# Substitutions in a nanobody against a tetratricopeptide repeat protein

The target is a tetratricopeptide repeat protein from Streptomyces mirabilis.

Target sequence: MMRLAHFFERRDPEQAHRWFHDAAEAGESEAMYRLAELLTGRLADQARHWYRRAAEAGHLQAMYAMGTTGDDLEERDRWLRRAAQSGHVDAKLELGRALRDRDLPQEAEHWLRAAAEDDGEQWVEPRPGRDRCWPRSAASGMP

Starting nanobody, numbered sequentially: QVQLVESGGGLVQPGRSLRLSCAASGYTSGFYLMAWYRQAPGKQRELVASIDIDGNTDYADSVKGRFTISRDNGKNTVYLQMNSLKPEDTAVYYCNVGVGDYWGQGTQVTVSS

In silico complex, binder last:
């Protein structure tokens, strides 16, 4: 079903999105995520519903979306942490920066180092009075 | 090829109601998303209401409680029931169906005393 949806996305977008909907109802987290992306800007509550379901099913990018959007800051923080714990590189970076801003440098170092290691970059020794080295390709650290 | 036929616009007094319709033809599958947008003179086009194939809806804050979007999937038709109309609702209303690819030509709604 997902392969048919991808195949048709450029040729027959309406049929492709019907198949994304059917796959999302069947519990496929990639389809839930794609459906949430479609609904963003048009059906905000429904988009967040599908992001949440995808995130609960383990979809990494959906966890990140839940952690970086919406008005409920406590929910955002919970999902940002879950995304980082599950390996999302940008979530590790954002969580590390937030912890540093809250004056929690040991926890921040943990997450910033973890993000650098996922990217294959070596952790660079921090210089006094400067921020730690940031992975050059942090946005592309996800498989 | 998809064709959209909009109807139901007009000139009405404040507090009255109108019902817009938009029938889509030329496509055999149901559309996942249907929506109404509006554009007042000198303003950007804005989303008024949207509805998905399961009937979930969303509304602009300015119309919540007054407007109701609905659809008939058997007819590929989307409706906008506009109650308690205000002068601020004066605009060209556009039907939008599909994943943003198909637009009606627009129907004028004018609310004036």
């Amino acid at each position: 079903m997902m392969r048919l949806a991808h195949f048709f996305e450029r040729r027959d977008p309406e049929q492709a999105h019907r198949w994304f909907h059917d796959a999302a109802e069947a519990g496929e987290s990639e389809a839930m995520y794609r459906l949430a992306e479609l609904l963003t800007g048009r059906l905000a509550d429904q988009a967040r519903h599908w992001y949440r379901r995808a995130a609960e099913a383990g979809h990494l990018q959906a966890m990140y979306a839940m952690g970086t959007t919406g008005d409920d800051l406590e929910e955002r923080d919970r999902w940002l942490r879950r995304a980082a714990q599950s390996g999302h590189v940008d979530a590790k970076l954002e969580l590390g920066r937030a912890l540093r801003d809250r004056d929690l440098p040991q926890e921040a170092e943990h997450w910033l180092r973890a993000a650098a290691e996922d990217d294959g970059e070596q952790w660079v020794e921090p210089r006094p009075g400067r921020d730690r080295c940031w992975p050059r390709s942090a946005a592309s650290g996800m498989p | 090829q998809v064709q959209l036929v909009e109807s139901g616009g007009g000139l009405v007094q404040p507090g009255r109601s109108l019902r817009l319709s938009c029938a889509a033809s030329g496509y055999t599958s149901g559309f996942y998303l249907m929506a109404w947008y509006r554009q007042a003179p000198g303003k950007q086009r804005e989303l008024v209401a949207s509805i998905d194939i399961d009937g979930n809806t969303d509304y602009a804050d300015s119309v919540k409680g007054r407007f109701t979007i609905s659809r008939d999937n058997g007819k590929n038709t989307v409706y906008l029931q506009m109650n308690s109309l205000k002068p601020e609702d004066t605009a060209v209303y556009y039907c939008n169906v599909g994943v943003g690819d198909y637009w009606g030509q627009g129907t004028q709604v004018t609310v004036s005393s």

Every structure and binding change here is computed, not measured.

## Step 1: Asp58Asn

Does Asp58Asn bring stronger predicted binding than the incumbent, the best design so far?

Result: No, it weakens. In CDR2, Asp58 packs against target Leu43 and hydrogen-bonds to the Ala44 backbone. The variant has no reliable pose, but a charged carboxylate may accept that bond better than an amide.

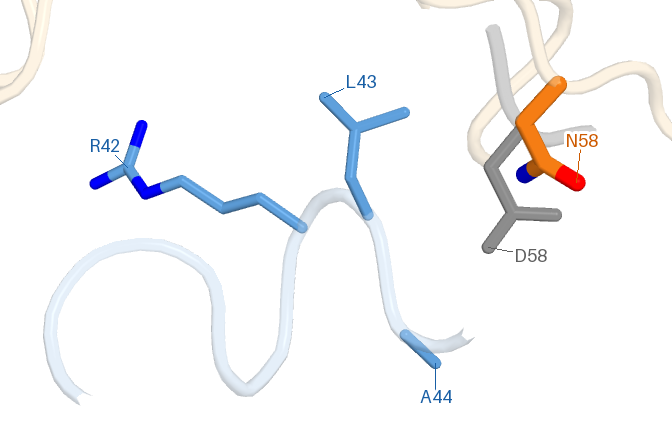
Asp58Asn beside target Arg42, Leu43 and Ala44, with the old side chain gray, the new orange and the target blue. The close-ups each come from a single predicted structure, whose polar contacts are dashed; some don't hold up in repeat predictions, and the text doesn't count them.

## Step 2: Phe31Met and Tyr32Asn

What do Phe31Met and Tyr32Asn do to the modelled complex?

Result: They weaken it greatly, leaving its geometry uncertain. In CDR1, Phe31 rests on target Glu14, while Tyr32 covers His21, Leu35, Leu38 and Leu39. Small, polar asparagine seems ill suited to those leucines, though either substitution could be responsible.

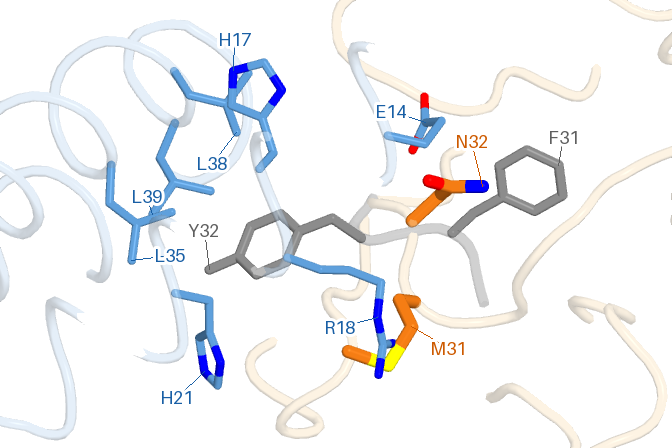
Phe31Met and Tyr32Asn overlaid on the earlier pose, near target Glu14, His21, Leu35, Leu38 and Leu39.

## Step 3: Ile51Phe

What consequence does Ile51Phe have for predicted binding?

Result: Binding becomes much weaker, with no dependable pose. Ile51 only grazes target Leu43, so contacts explain little. The larger ring might disturb CDR2 itself.

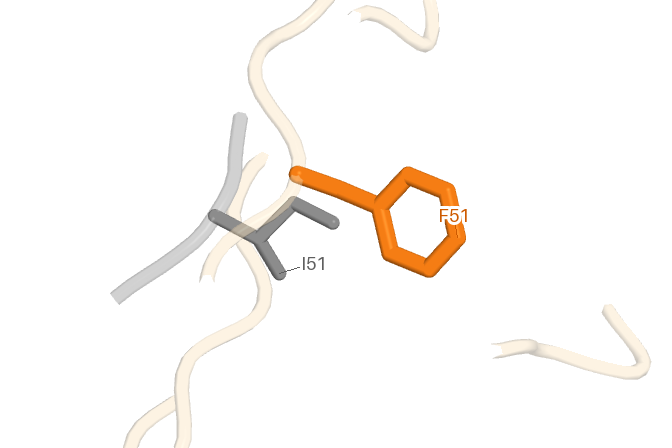
Ile51Phe, with no target residue close enough to draw.

## Step 4: Phe31Arg

Does Phe31Arg improve predicted binding?

Result: No, it falls sharply, and the docking becomes uncertain. Arginine could in principle pair with target Glu14, yet Phe31's ring packing against that residue appears more valuable.

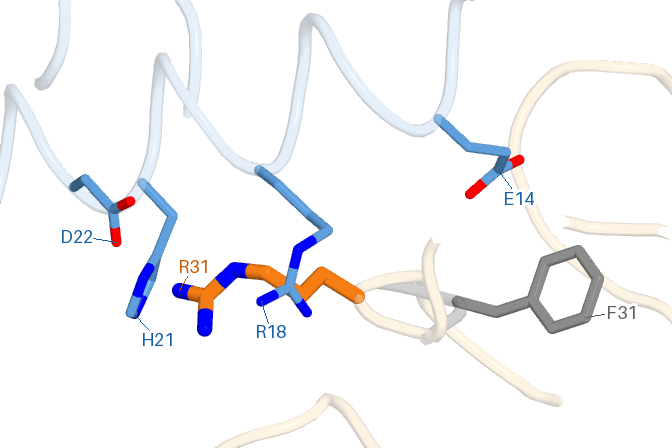
Phe31Arg overlaid on the earlier pose, near target Glu14, Arg18, His21 and Asp22.

## Step 5: Gly30Ser

What does Gly30Ser do to the complex's computed strength?

Result: Nothing notable. Both residues merely brush target Arg18, so this CDR1 position seems to tolerate a small side chain without profiting. Gly30 stays.

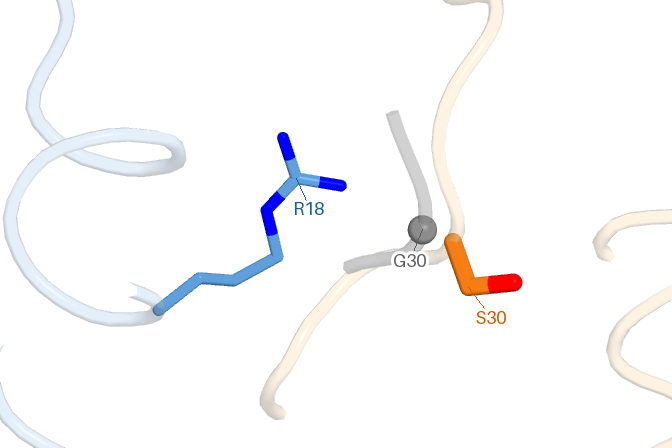
Gly30Ser beside target Arg18.

## Step 6: Asp54Thr and Tyr102Arg

How do Asp54Thr and Tyr102Arg affect expected binding?

Result: It becomes far weaker, without a trustworthy pose. Asp54, in CDR2, hydrogen-bonds to target His21 but lies near the like-charged Glu25. Tyr102, in CDR3, skims target Glu14. Any relief from repulsion seems outweighed, but by which substitution is unclear.

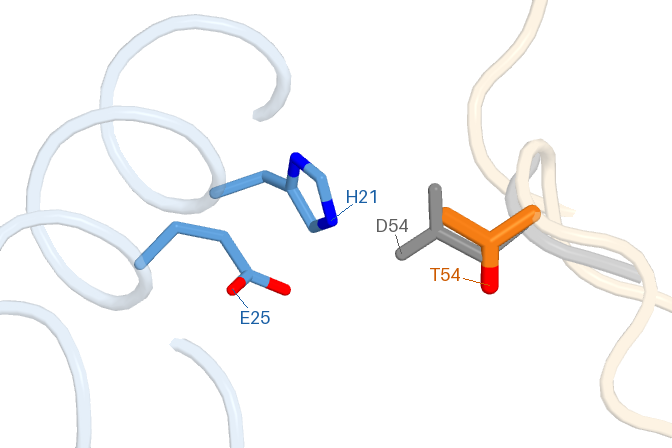
Asp54Thr overlaid on the earlier pose, near target His21 and Glu25.

## Step 7: Asp54Asn and Asp101Thr

Do Asp54Asn and Asp101Thr strengthen predicted binding?

Result: No, it weakens greatly, and no clear pose emerges. Asparagine removes the charge near target Glu25 but may partner His21 less well. Asp101 has no steady target contact, though it might support CDR3's shape. Neither effect is isolated.

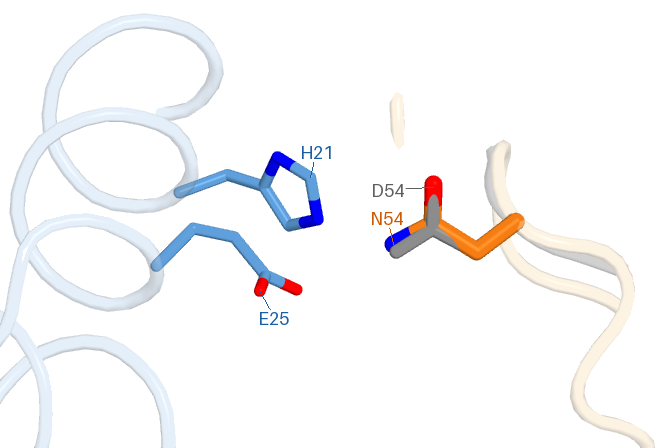
Asp54Asn overlaid on the earlier pose, near target His21 and Glu25.

## Step 8: Asp52Trp and Gly98Arg

What do Asp52Trp and Gly98Arg do to the modelled complex?

Result: They weaken it severely, leaving the placement unresolved. Asp52 lies against target Leu43, and Gly98 lightly touches Glu14 and Arg42. Both replacements add considerable bulk, so either might crowd the interface.

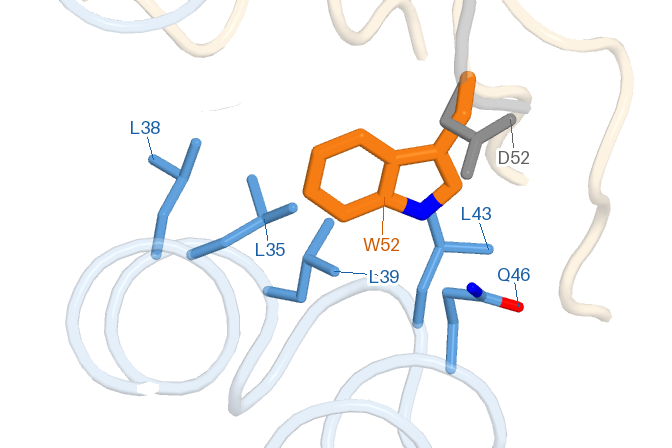
Asp52Trp overlaid on the earlier pose, near target Leu35, Leu38, Leu39, Leu43 and Gln46.

## Step 9: Leu33Gln

What follows from Leu33Gln for predicted binding?

Result: It becomes much weaker, with no convincing pose. Leu33, in CDR1, nestles against target Leu38, Leu39 and Arg42. Burying a polar amide on this largely hydrophobic surface is probably costly.

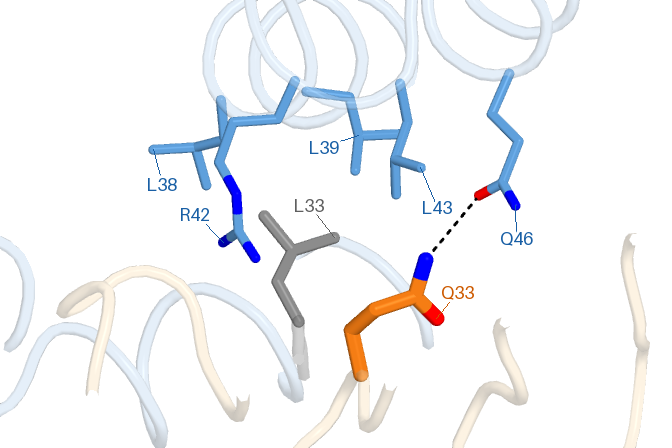
Leu33Gln near target Leu38, Leu39, Arg42, Leu43 and Gln46.

## Step 10: Val99Pro and Tyr102Ala

Do Val99Pro and Tyr102Ala outdo the incumbent in predicted binding?

Result: No, it drops steeply, and the pose is uncertain. Val99, in CDR3, packs against target Pro13, Glu14, His17 and Leu38, and its backbone hydrogen-bonds to Glu14. Proline lacks a backbone NH to donate, though losing Tyr102's ring near target Glu14 may also matter.

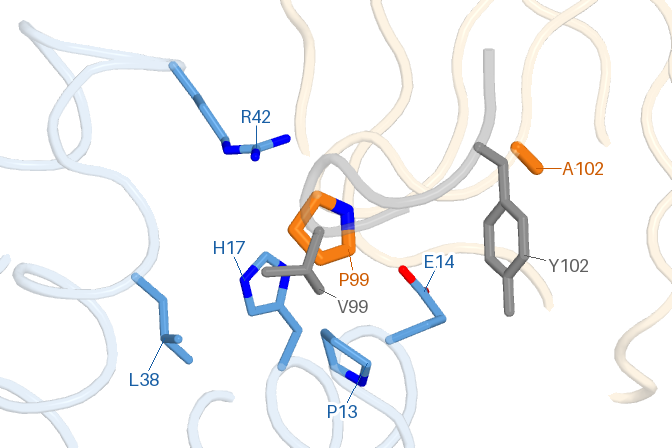
Val99Pro and Tyr102Ala near target Pro13, Glu14, His17, Leu38 and Arg42.

## Step 11: Asp52Leu and Asp58Glu

What do Asp52Leu and Asp58Glu do to the complex's computed strength?

Result: They strengthen it, and this becomes the incumbent. Where Asp52 packed only on target Leu43, Leu52 also reaches Leu39, placing a hydrocarbon side chain among leucines. Glu58 keeps the contacts with target Leu43 and Ala44, adds packing on Ala44 and Asp45, and gains hydrogen bonds to the Asp45 and Gln46 backbone. Its extra length plausibly reaches the exposed NH groups at this helix start, despite Asp45's like charge.

Elsewhere, binder Tyr32 gains a backbone hydrogen bond to target Glu14 and packing on His17 and Arg18, while binder Leu33 loses touch with Leu39. Neither substitution can take sole credit.

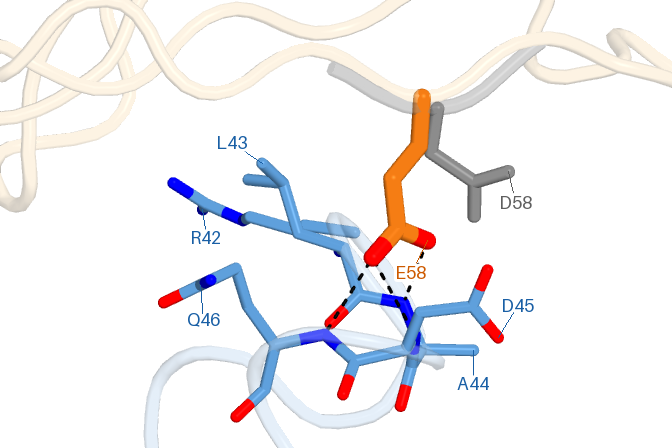
Asp58Glu beside target Arg42, Leu43, Ala44, Asp45 and Gln46.

## Step 12: Leu33Thr and Asp54His

What consequence do Leu33Thr and Asp54His have for expected binding?

Result: It becomes far weaker, with no settled pose. Leu33 now packs on target Leu38 and Arg42, while Asp54 remains near Glu25 without its bond to His21. A polar residue at binder position 33 is again suspect, but histidine's share is unknown.

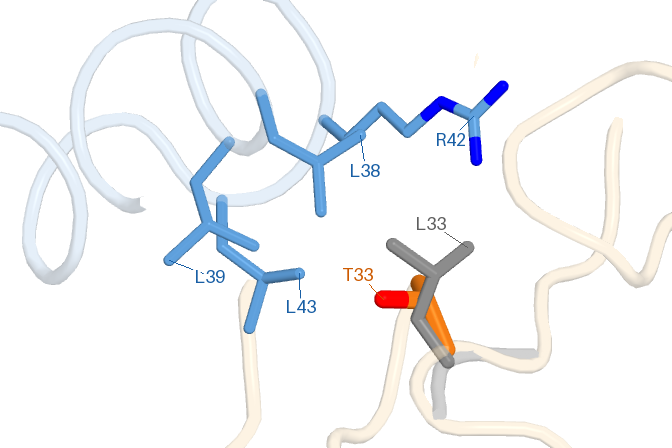
Leu33Thr overlaid on the earlier pose, near target Leu38, Leu39, Arg42 and Leu43.

## Step 13: Gly100Val

Does Gly100Val give stronger predicted binding?

Result: No, it roughly matches the incumbent. Gly100's backbone hydrogen bond to target Glu14 gives way to valine packing on Pro13, apparently an even trade. Gly100 stays.

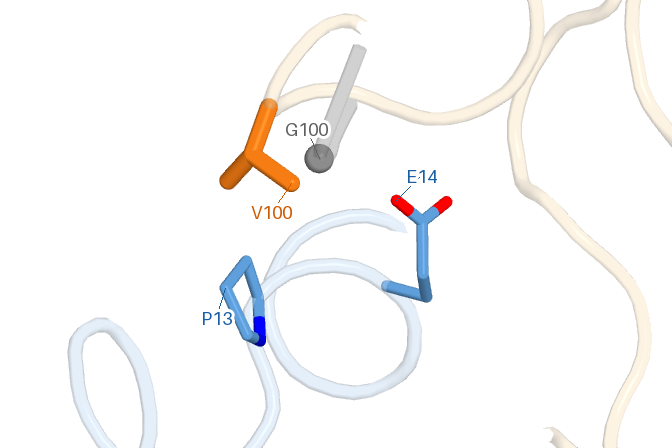
Gly100Val beside target Pro13 and Glu14.

## Step 14: Asp54Tyr

What does Asp54Tyr do to the modelled complex?

Result: It strengthens it, giving a new incumbent. The negative charge near target Glu25 disappears and a ring packs against His21, although binder Ile53 loses its packing on target Arg18. Removing repulsion and adding aromatic contact may both help. Threonine, asparagine and histidine also removed the charge, but each came with a second substitution, so they make no clean comparison.

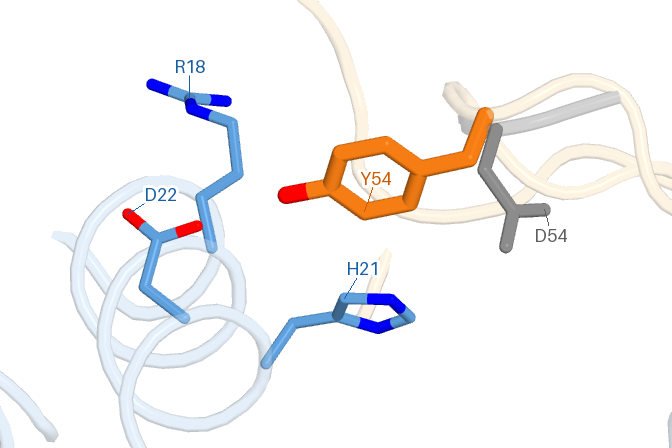
Asp54Tyr near target Arg18, His21 and Asp22.

## Step 15: Val99Arg

How does Val99Arg affect predicted binding?

Result: It becomes much weaker, and the docking is unreliable. Compact valine fits among target Pro13, Glu14, His17 and Leu38. Arginine is probably too long and polar for that space, even with Glu14 nearby.

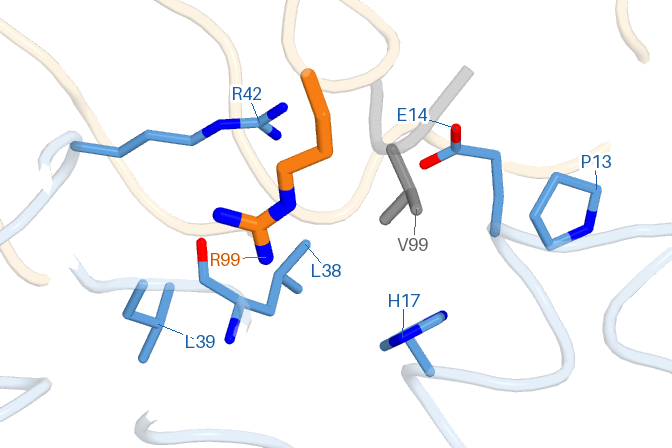
Val99Arg overlaid on the earlier pose, near target Pro13, Glu14, His17, Leu38, Leu39 and Arg42.

## Step 16: Ser29Gly and Leu52Thr

Do Ser29Gly and Leu52Thr improve on the incumbent's predicted binding?

Result: No, it weakens greatly, without a credible pose. Ser29 just brushes target Arg18, while Leu52 packs on Leu43. Threonine offers less hydrophobic surface and glycine may loosen CDR1, so either could contribute.

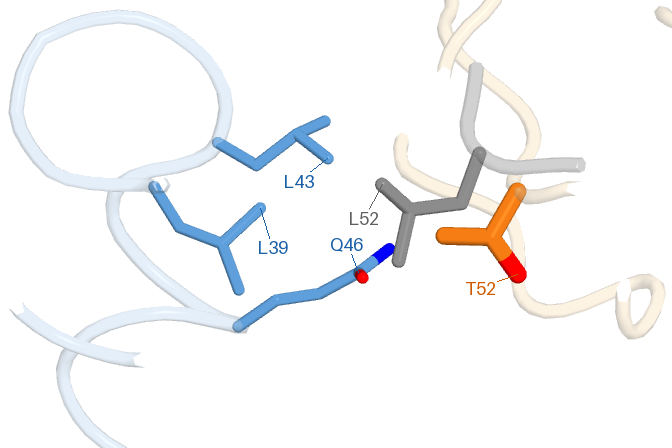
Leu52Thr near target Leu39, Leu43 and Gln46.

## What the target wants

The best design comes from step 14 and carries Asp52Leu, Asp54Tyr and Asp58Glu. Its predicted binding is far better than the starting nanobody's, with moderate confidence in the interface.

Final sequence: QVQLVESGGGLVQPGRSLRLSCAASGYTSGFYLMAWYRQAPGKQRELVASILIYGNTEYADSVKGRFTISRDNGKNTVYLQMNSLKPEDTAVYYCNVGVGDYWGQGTQVTVSS

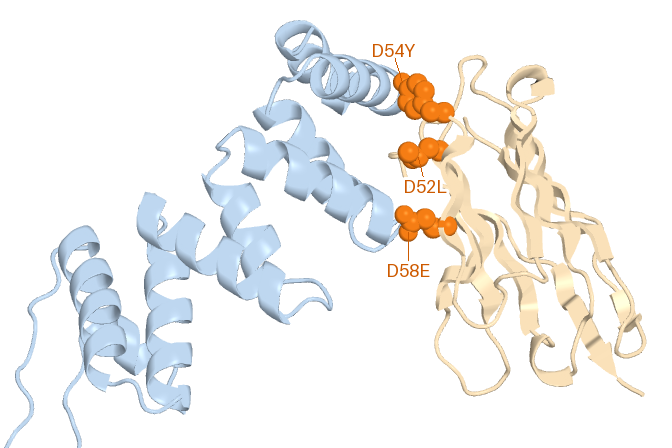
The final complex, with the target pale blue, the binder pale orange and the substituted side chains as orange spheres.

The predictions favor hydrophobic cover for the target's leucine patch: binder Tyr32 on Leu35 and Leu38, Leu33 on Leu38, and Leu52 on Leu43. Along the neighboring target helix, they favor aromatic Phe31 against Glu14, aromatic Tyr54 against His21, and compact Val99 among Pro13, Glu14 and His17.

Hydrogen bonds surround this packing. Binder Glu58 engages the target backbone from Ala44 to Gln46, although its benefit is seen only together with Leu52. The binder's backbone at 32, 99 and 100 holds target Glu14. Binder Tyr27 bonds to target Asp12 and Ser50 to the Arg42 backbone, but neither is varied here.

The predictions disfavor polar residues at binder position 33, arginine at 31 or 99, phenylalanine at 51, and asparagine at 58. Serine at 30 and valine at 100 appear tolerated but bring no expected gain.